# Shaping a nanobody against an AgmX/PglI C-terminal domain

The binder covers a largely hydrophobic helical face, with charged side chains and a stretch of strand and loop along its edge. This surface belongs to the target, a bacterial AgmX/PglI C-terminal domain-containing protein. All structures and binding effects here are model predictions, and experiments might show otherwise.

Target: MNKLLLVVAFATSACAGGPKRDIRGEIGVKLASAQTPIQACFQNSLYTNRKLRGMYVMQMAVNADTGEFGEINLRRDEPQDPVLRFCVISVLAKLKLDKPPGKRVELESVPIKFDWSNP

Starting nanobody: EVQLVESGGGQVETGGSLRLSCQASGSTFYDYNVAWFRQRPGKEREFVATIIDHRNYTTYGSSVKGRFTISRDNAKSTVYLQMNSLKPEDTAVYYCYALDDAPHSWGQGTQVTVSS

This is the structural model for those sequences.
């Protein structure tokens, strides 16, 4: 076994097919892009409901053929503000992967924490 | 500013159907995300259904899924809630709400009463 040749071949093991697509990483990037508009949902609701507290835990799925985020439900709704919930669902439902994942991806537990400190 | 008018409420027997309408005015109505909410007697306002304007994405509260259908006619600036297989538990004041770049006020609501 040639260690130096194996290290080079091992480091370029992707030469056979290239790197696999990181679909969950792409989903993470899209969810991260939603942080600012979701925080804006919370800030707007604070003007009318100063008792808003807590977090959401969301369920959703990414469509196999379109890459669109959908099937959005709340596993946990601590703020219990239906306008806030509508705003957050609206932001998440507009998310879409740049390329379809080819397979439906379930997201069973996506925590959304609100920063109640004044930004 | 969006102005919302709910209509189509009324009294109906269990198992019956009603179609609610939410008519909105504004320069960009089809850009709005629209939701139906309801307030049952003695309960807090709860989510019923929503439609996202650019993709017709819809989602429903678990208690109405399979029985209620939200839809949109952008030419008429109107969102509909078709309510089938109505139950006494569906008795409530129904409100529509539209969200764009800024919060909007609720409509006045329309009463739905489902008798046994």

Numbering runs sequentially along each chain, without an antibody scheme. Substitutions are always in the binder, and each design is compared with the baseline, the best design so far.

## 1. A35I, R55Y and L99D

Binder A35 and L99 lie against target F86, with L99 also touching C87. Binder R55 forms a salt bridge with target E68 and hydrogen-bonds to the A93 backbone. What happens when all three change?

Result: The combination is predicted to be harmful, and no reliable binding pose emerges. Crowding, a lost salt bridge or a buried charge could each be responsible.

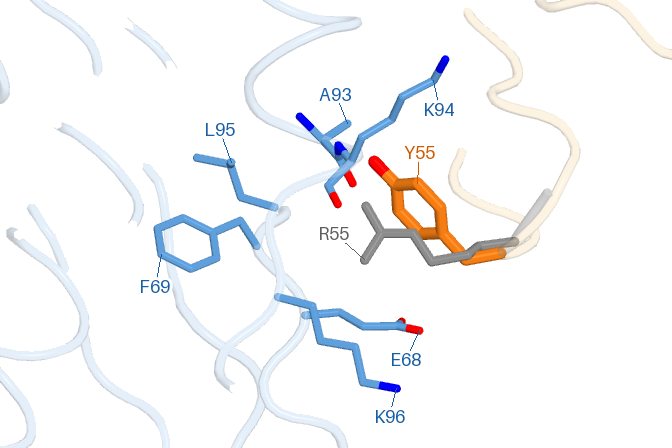
R55Y, laid onto the earlier pose near target E68 and A93, with the old side chain gray, the new one orange and target residues blue. Each close-up shows one of several predicted models, with close polar atoms joined by dashes; the text counts only contacts that most of the models share.

## 2. N33G, H54G and P103E

Binder N33, in CDR1, touches target F86 and hydrogen-bonds to S90. Binder H54 meets target K94, while P103 has no lasting contact. How do two glycines and a glutamate fare?

Result: They are predicted to be harmless. G33 only grazes target F86, and G54 and E103 hold no contact. Binder Y57 loses target G70, but R55 gains a hydrogen bond to the target's K94 backbone, perhaps compensating.

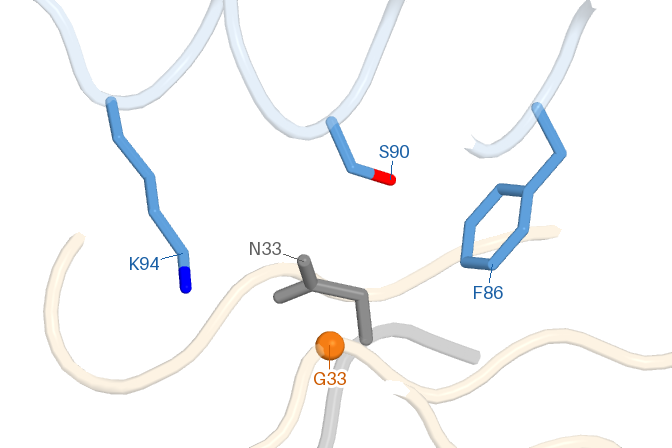
N33G beside target F86, S90 and K94.

## 3. A35Q and R55E

Binder A35 touches target F86, and R55 pairs with target E68. What do a longer polar side chain and a reversed charge do?

Result: The pair is expected to reduce affinity, and the binder cannot be placed with confidence. E55 may repel target E68, or Q35 may crowd the target's F86 ring.

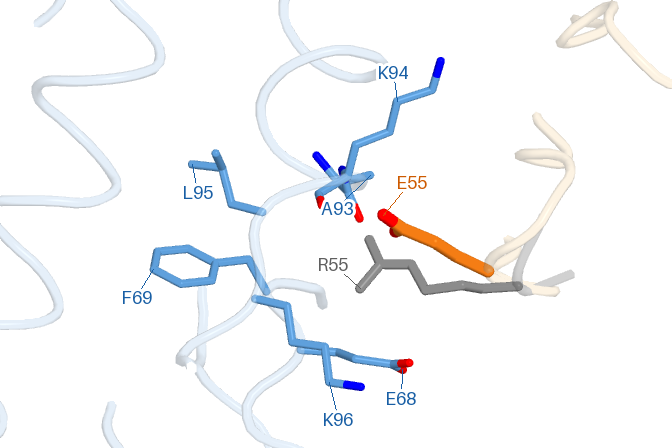
R55E, laid onto the earlier pose near target E68 and A93.

## 4. I52V

Binder I52, in CDR2, rests on target S90, A93 and K94. Does one methyl group matter?

Result: Its removal is predicted to be harmless. Valine keeps the same partners, so the shorter branch apparently suffices.

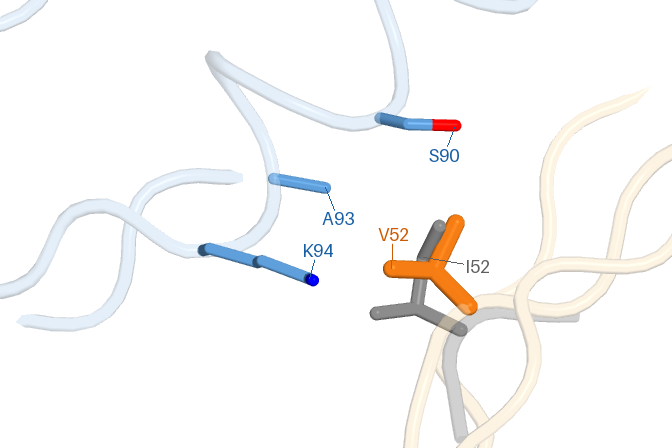
I52V against target S90, A93 and K94.

## 5. Y57I, L99W and P103V

Binder Y57 touches target G70, I72 and A93 and hydrogen-bonds to the E71 and I72 backbone. Binder L99 meets target F86 and C87, while P103 has no stable partner. What follows from these hydrophobic replacements?

Result: Affinity is expected to fall, with the pose left uncertain. Isoleucine cannot make tyrosine's side-chain hydrogen bonds and tryptophan may be too large, but their effects are not separated.

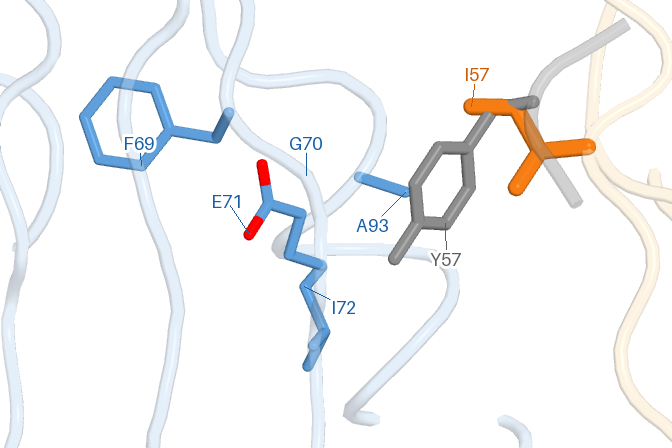
Y57I near target G70, E71, I72 and A93.

## 6. A35T, I52L and R55I

Binder A35 contacts target F86, I52 meets S90, A93 and K94, and R55 pairs with E68. How does a branched replacement at each position fare?

Result: The set is predicted to be harmful, leaving no dependable pose. Isoleucine cannot form the salt bridge, though either other substitution could contribute.

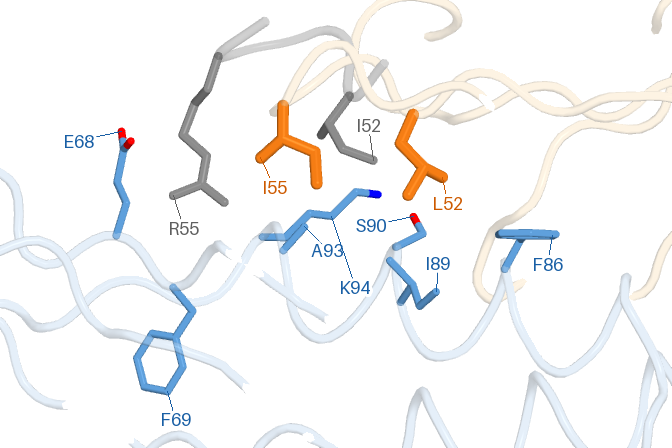
I52L and R55I near target E68, S90, A93 and K94.

## 7. N33D, V34I and P103T

Binder N33 touches target F86 and hydrogen-bonds to S90. Binder V34 only brushes target F86, and P103 makes no lasting contact. What does this trio do?

Result: It is expected to enhance affinity and becomes the baseline. D33 still touches target F86 and S90, exchanging the hydrogen bond for a salt bridge with K94. I34 and T103 add no contacts, so the charge pair is a plausible, though unisolated, cause.

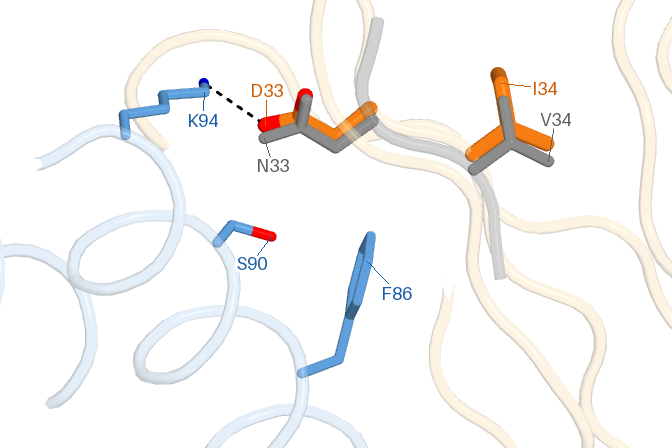
N33D and V34I near target F86, S90 and K94.

## 8. H54V

In this baseline, binder H54 has no persistent target contact. Does valine change anything?

Result: The swap is predicted to be harmless. V54 also stays clear of the target, which probably explains the tolerance.

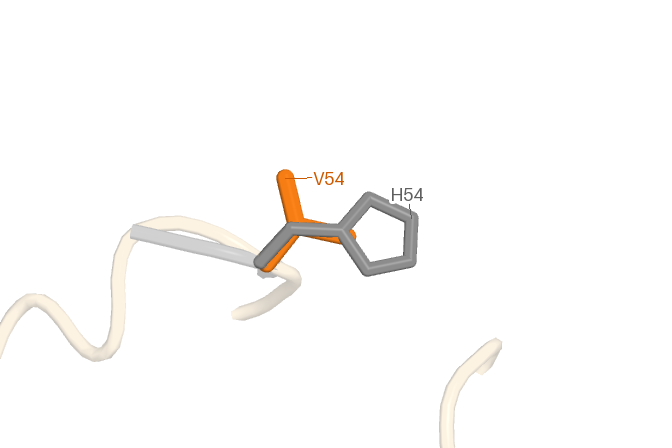
H54V, with no target residue close enough to draw.

## 9. Y57L

Binder Y57 touches target G70, I72 and A93 and hydrogen-bonds to the E71 and I72 backbone. Can leucine take its place?

Result: Leucine is predicted to be harmful. It only skims target A93, the hydrogen bonds vanish, and binder I52 loses target K94. Hydrophobicity alone seems insufficient here.

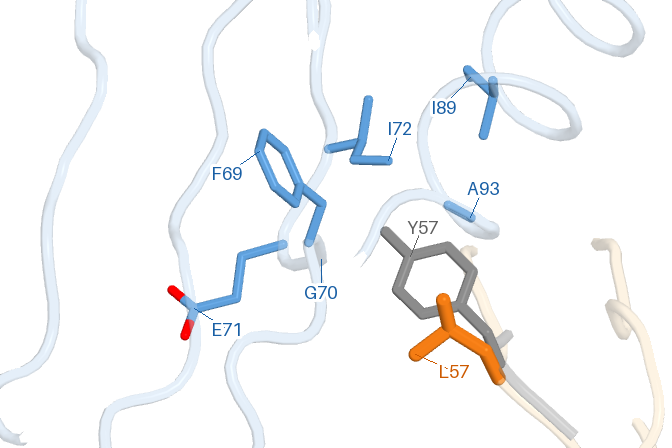
Y57L near target G70, E71, I72 and A93.

## 10. I52V and H104R

Binder I52 now touches target F86, I89, S90, A93 and K94, while H104, in CDR3, grazes target N44. What comes of shortening one and lengthening the other?

Result: The pair is predicted to be helpful, and both carry forward. V52 retains target S90, A93 and K94, and R104 settles against N44. Since I52V alone changed little earlier, arginine's reach may explain the gain, although it is never tested alone.

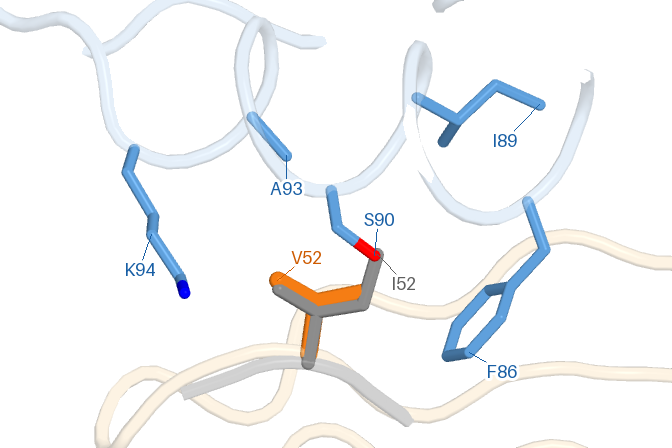
I52V beside target F86, I89, S90, A93 and K94.

## 11. V52T, R55Y and T59M

Binder V52 rests on target S90, A93 and K94, R55 pairs with E68, and T59 touches I89. How does CDR2 respond to these substitutions?

Result: They are expected to reduce affinity sharply. T52 only brushes target A93, Y55 touches E68, K94 and K96 without a salt bridge, and M59 keeps I89. Binder D33 loses target F86 and S90, and binder D53 loses K94, suggesting a wider loosening.

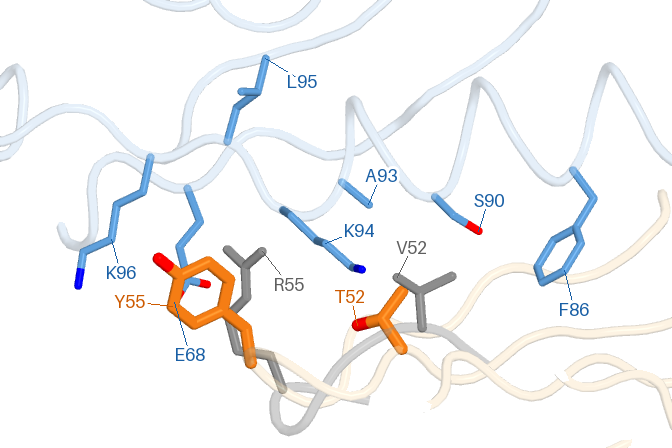
R55Y and V52T near target E68, A93, K94 and K96.

## 12. T50V

Binder T50 lies against target F86. What if a methyl replaces its hydroxyl?

Result: Predicted affinity is about unchanged. V50 keeps target F86, and binder F47 picks up target R85. The similar shape probably matters more than the hydroxyl.

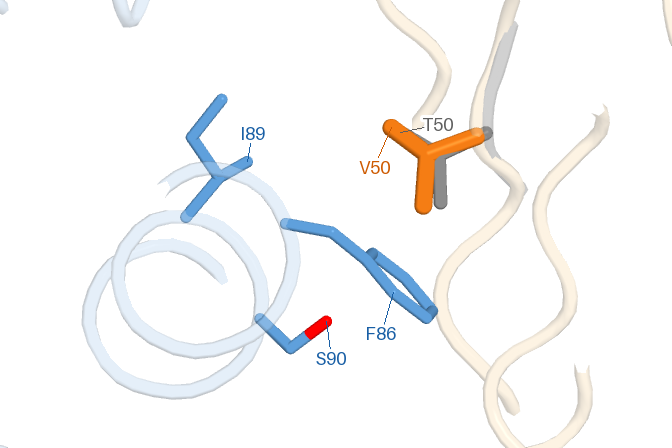
T50V near target F86, I89 and S90.

## 13. T59I

Binder T59 touches target I89. How does a larger, more hydrophobic neighbor fare?

Result: It is predicted to be harmful. I59 keeps target I89 and binder F47 gains target F86, but binder V52 and Y57 lose their packing on target S90 and I72, respectively. The added bulk may nudge CDR2 out of place.

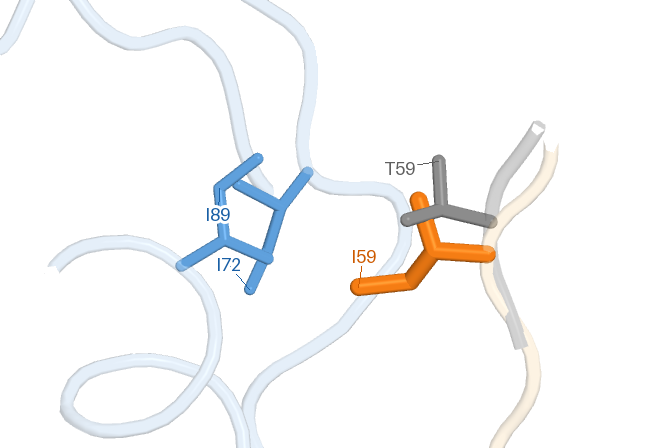
T59I beside target I72 and I89.

## 14. Y97S and L99Y

Binder Y97 covers target V83 and F86, while L99 meets F86 and C87. What happens when the ring moves from one position to the other?

Result: A large drop in affinity is expected. Y99 retains leucine's partners, but S97 only grazes target F86, and binder R104 shifts from target N44 to V83. Tyrosine at 99 probably cannot fill the space vacated at 97.

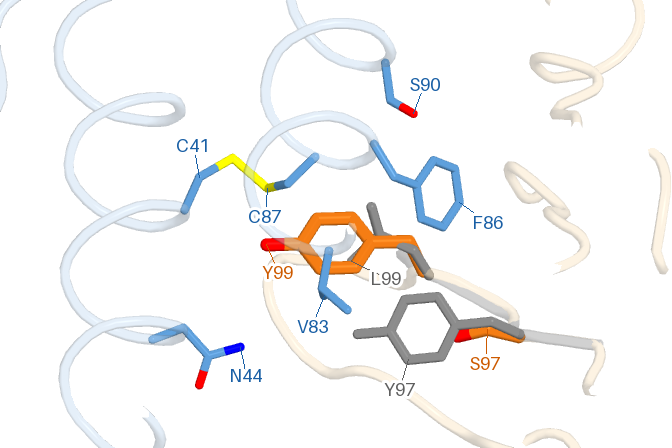
L99Y and Y97S near target N44, V83, F86 and C87.

## 15. Y57E

Binder Y57 combines packing on target G70, I72 and A93 with hydrogen bonds to the E71 and I72 backbone. Can glutamate serve?

Result: It is predicted to be very harmful. E57 keeps only a hydrogen bond to the target's E71 backbone. Binder V52 loses target K94, though D33 gains a hydrogen bond to S90. Like leucine, glutamate apparently cannot combine packing with hydrogen bonding here.

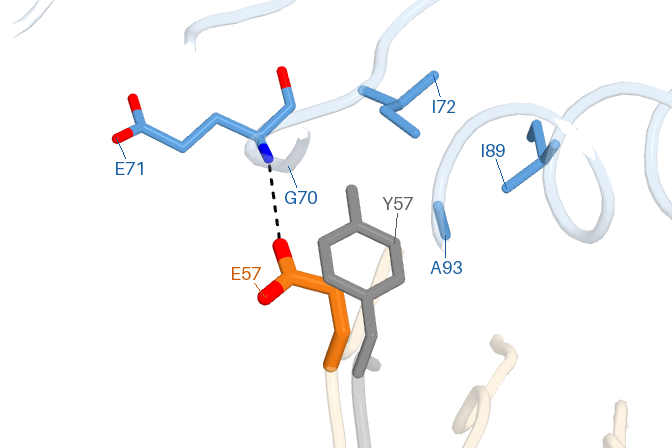
Y57E near target G70, E71, I72 and A93.

## 16. D53S

Binder D53 lies against target K94. What does a small, neutral side chain do there?

Result: Serine is expected to enhance affinity and joins the baseline. S53 makes only slight contact with target K94, so the contacts do not explain the gain.

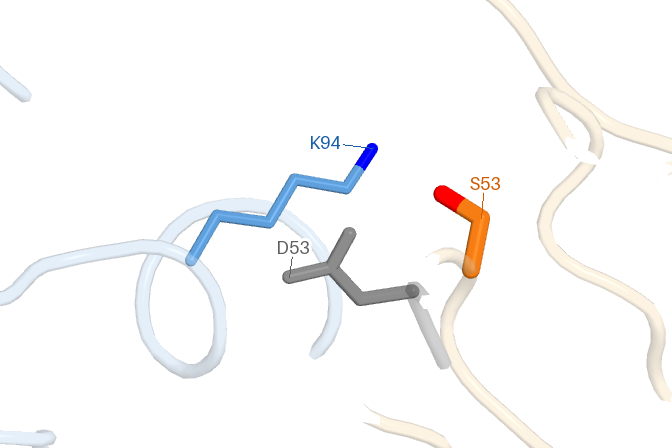
D53S beside target K94.

## 17. D33I, T50V and Y97F

Binder D33 touches target F86 and S90 and pairs with K94, T50 meets F86, and Y97 covers V83 and F86. What if all three lose their polar groups?

Result: The combination is predicted to be severely harmful, with no trustworthy pose. T50V alone was tolerated earlier, so suspicion falls on D33I, Y97F or their combined effect.

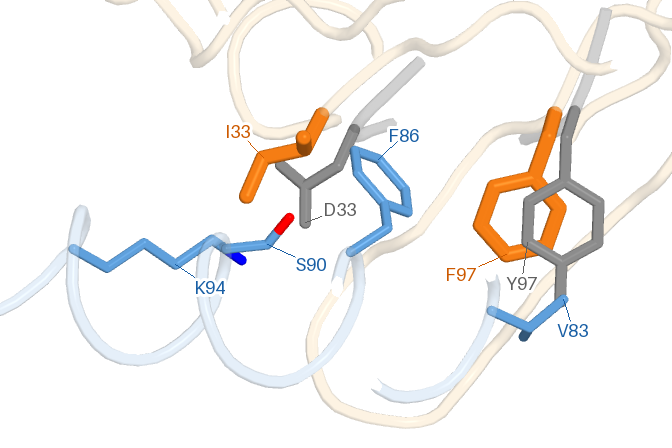
D33I and Y97F near target V83, F86, S90 and K94.

## What this target wants

Design 16 is the overall best, carrying N33D, V34I, I52V, D53S, P103T and H104R. It is predicted to bind far better than the start, with moderate confidence in its interface.

Final nanobody: EVQLVESGGGQVETGGSLRLSCQASGSTFYDYDIAWFRQRPGKEREFVATIVSHRNYTTYGSSVKGRFTISRDNAKSTVYLQMNSLKPEDTAVYYCYALDDATRSWGQGTQVTVSS

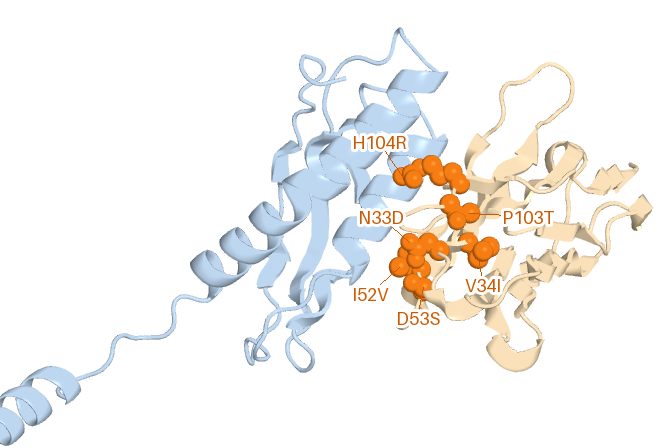
The final complex, with the target pale blue, the binder pale orange and the changed side chains as orange spheres.

The predictions favor a snug, largely hydrophobic cradle for target F86 and V83, built from binder A35, F37, T50, Y97, L99 and W106. Threonine and valine both suit position 50, and valine or isoleucine suits 52.

At the rim, they favor tyrosine at binder position 57, which both packs and hydrogen-bonds to the target's backbone. The best design also sets binder D33 against target K94, R55 against E68 and R104 against N44, although none of these is tested alone. Serine is preferred to aspartate at 53, while 54 and 103 appear tolerant.

The predictions argue most directly against replacing binder Y57 or putting isoleucine at 59. Enlarging A35 or replacing R55, Y97 or L99 also looks risky, though that evidence comes only from combined substitutions.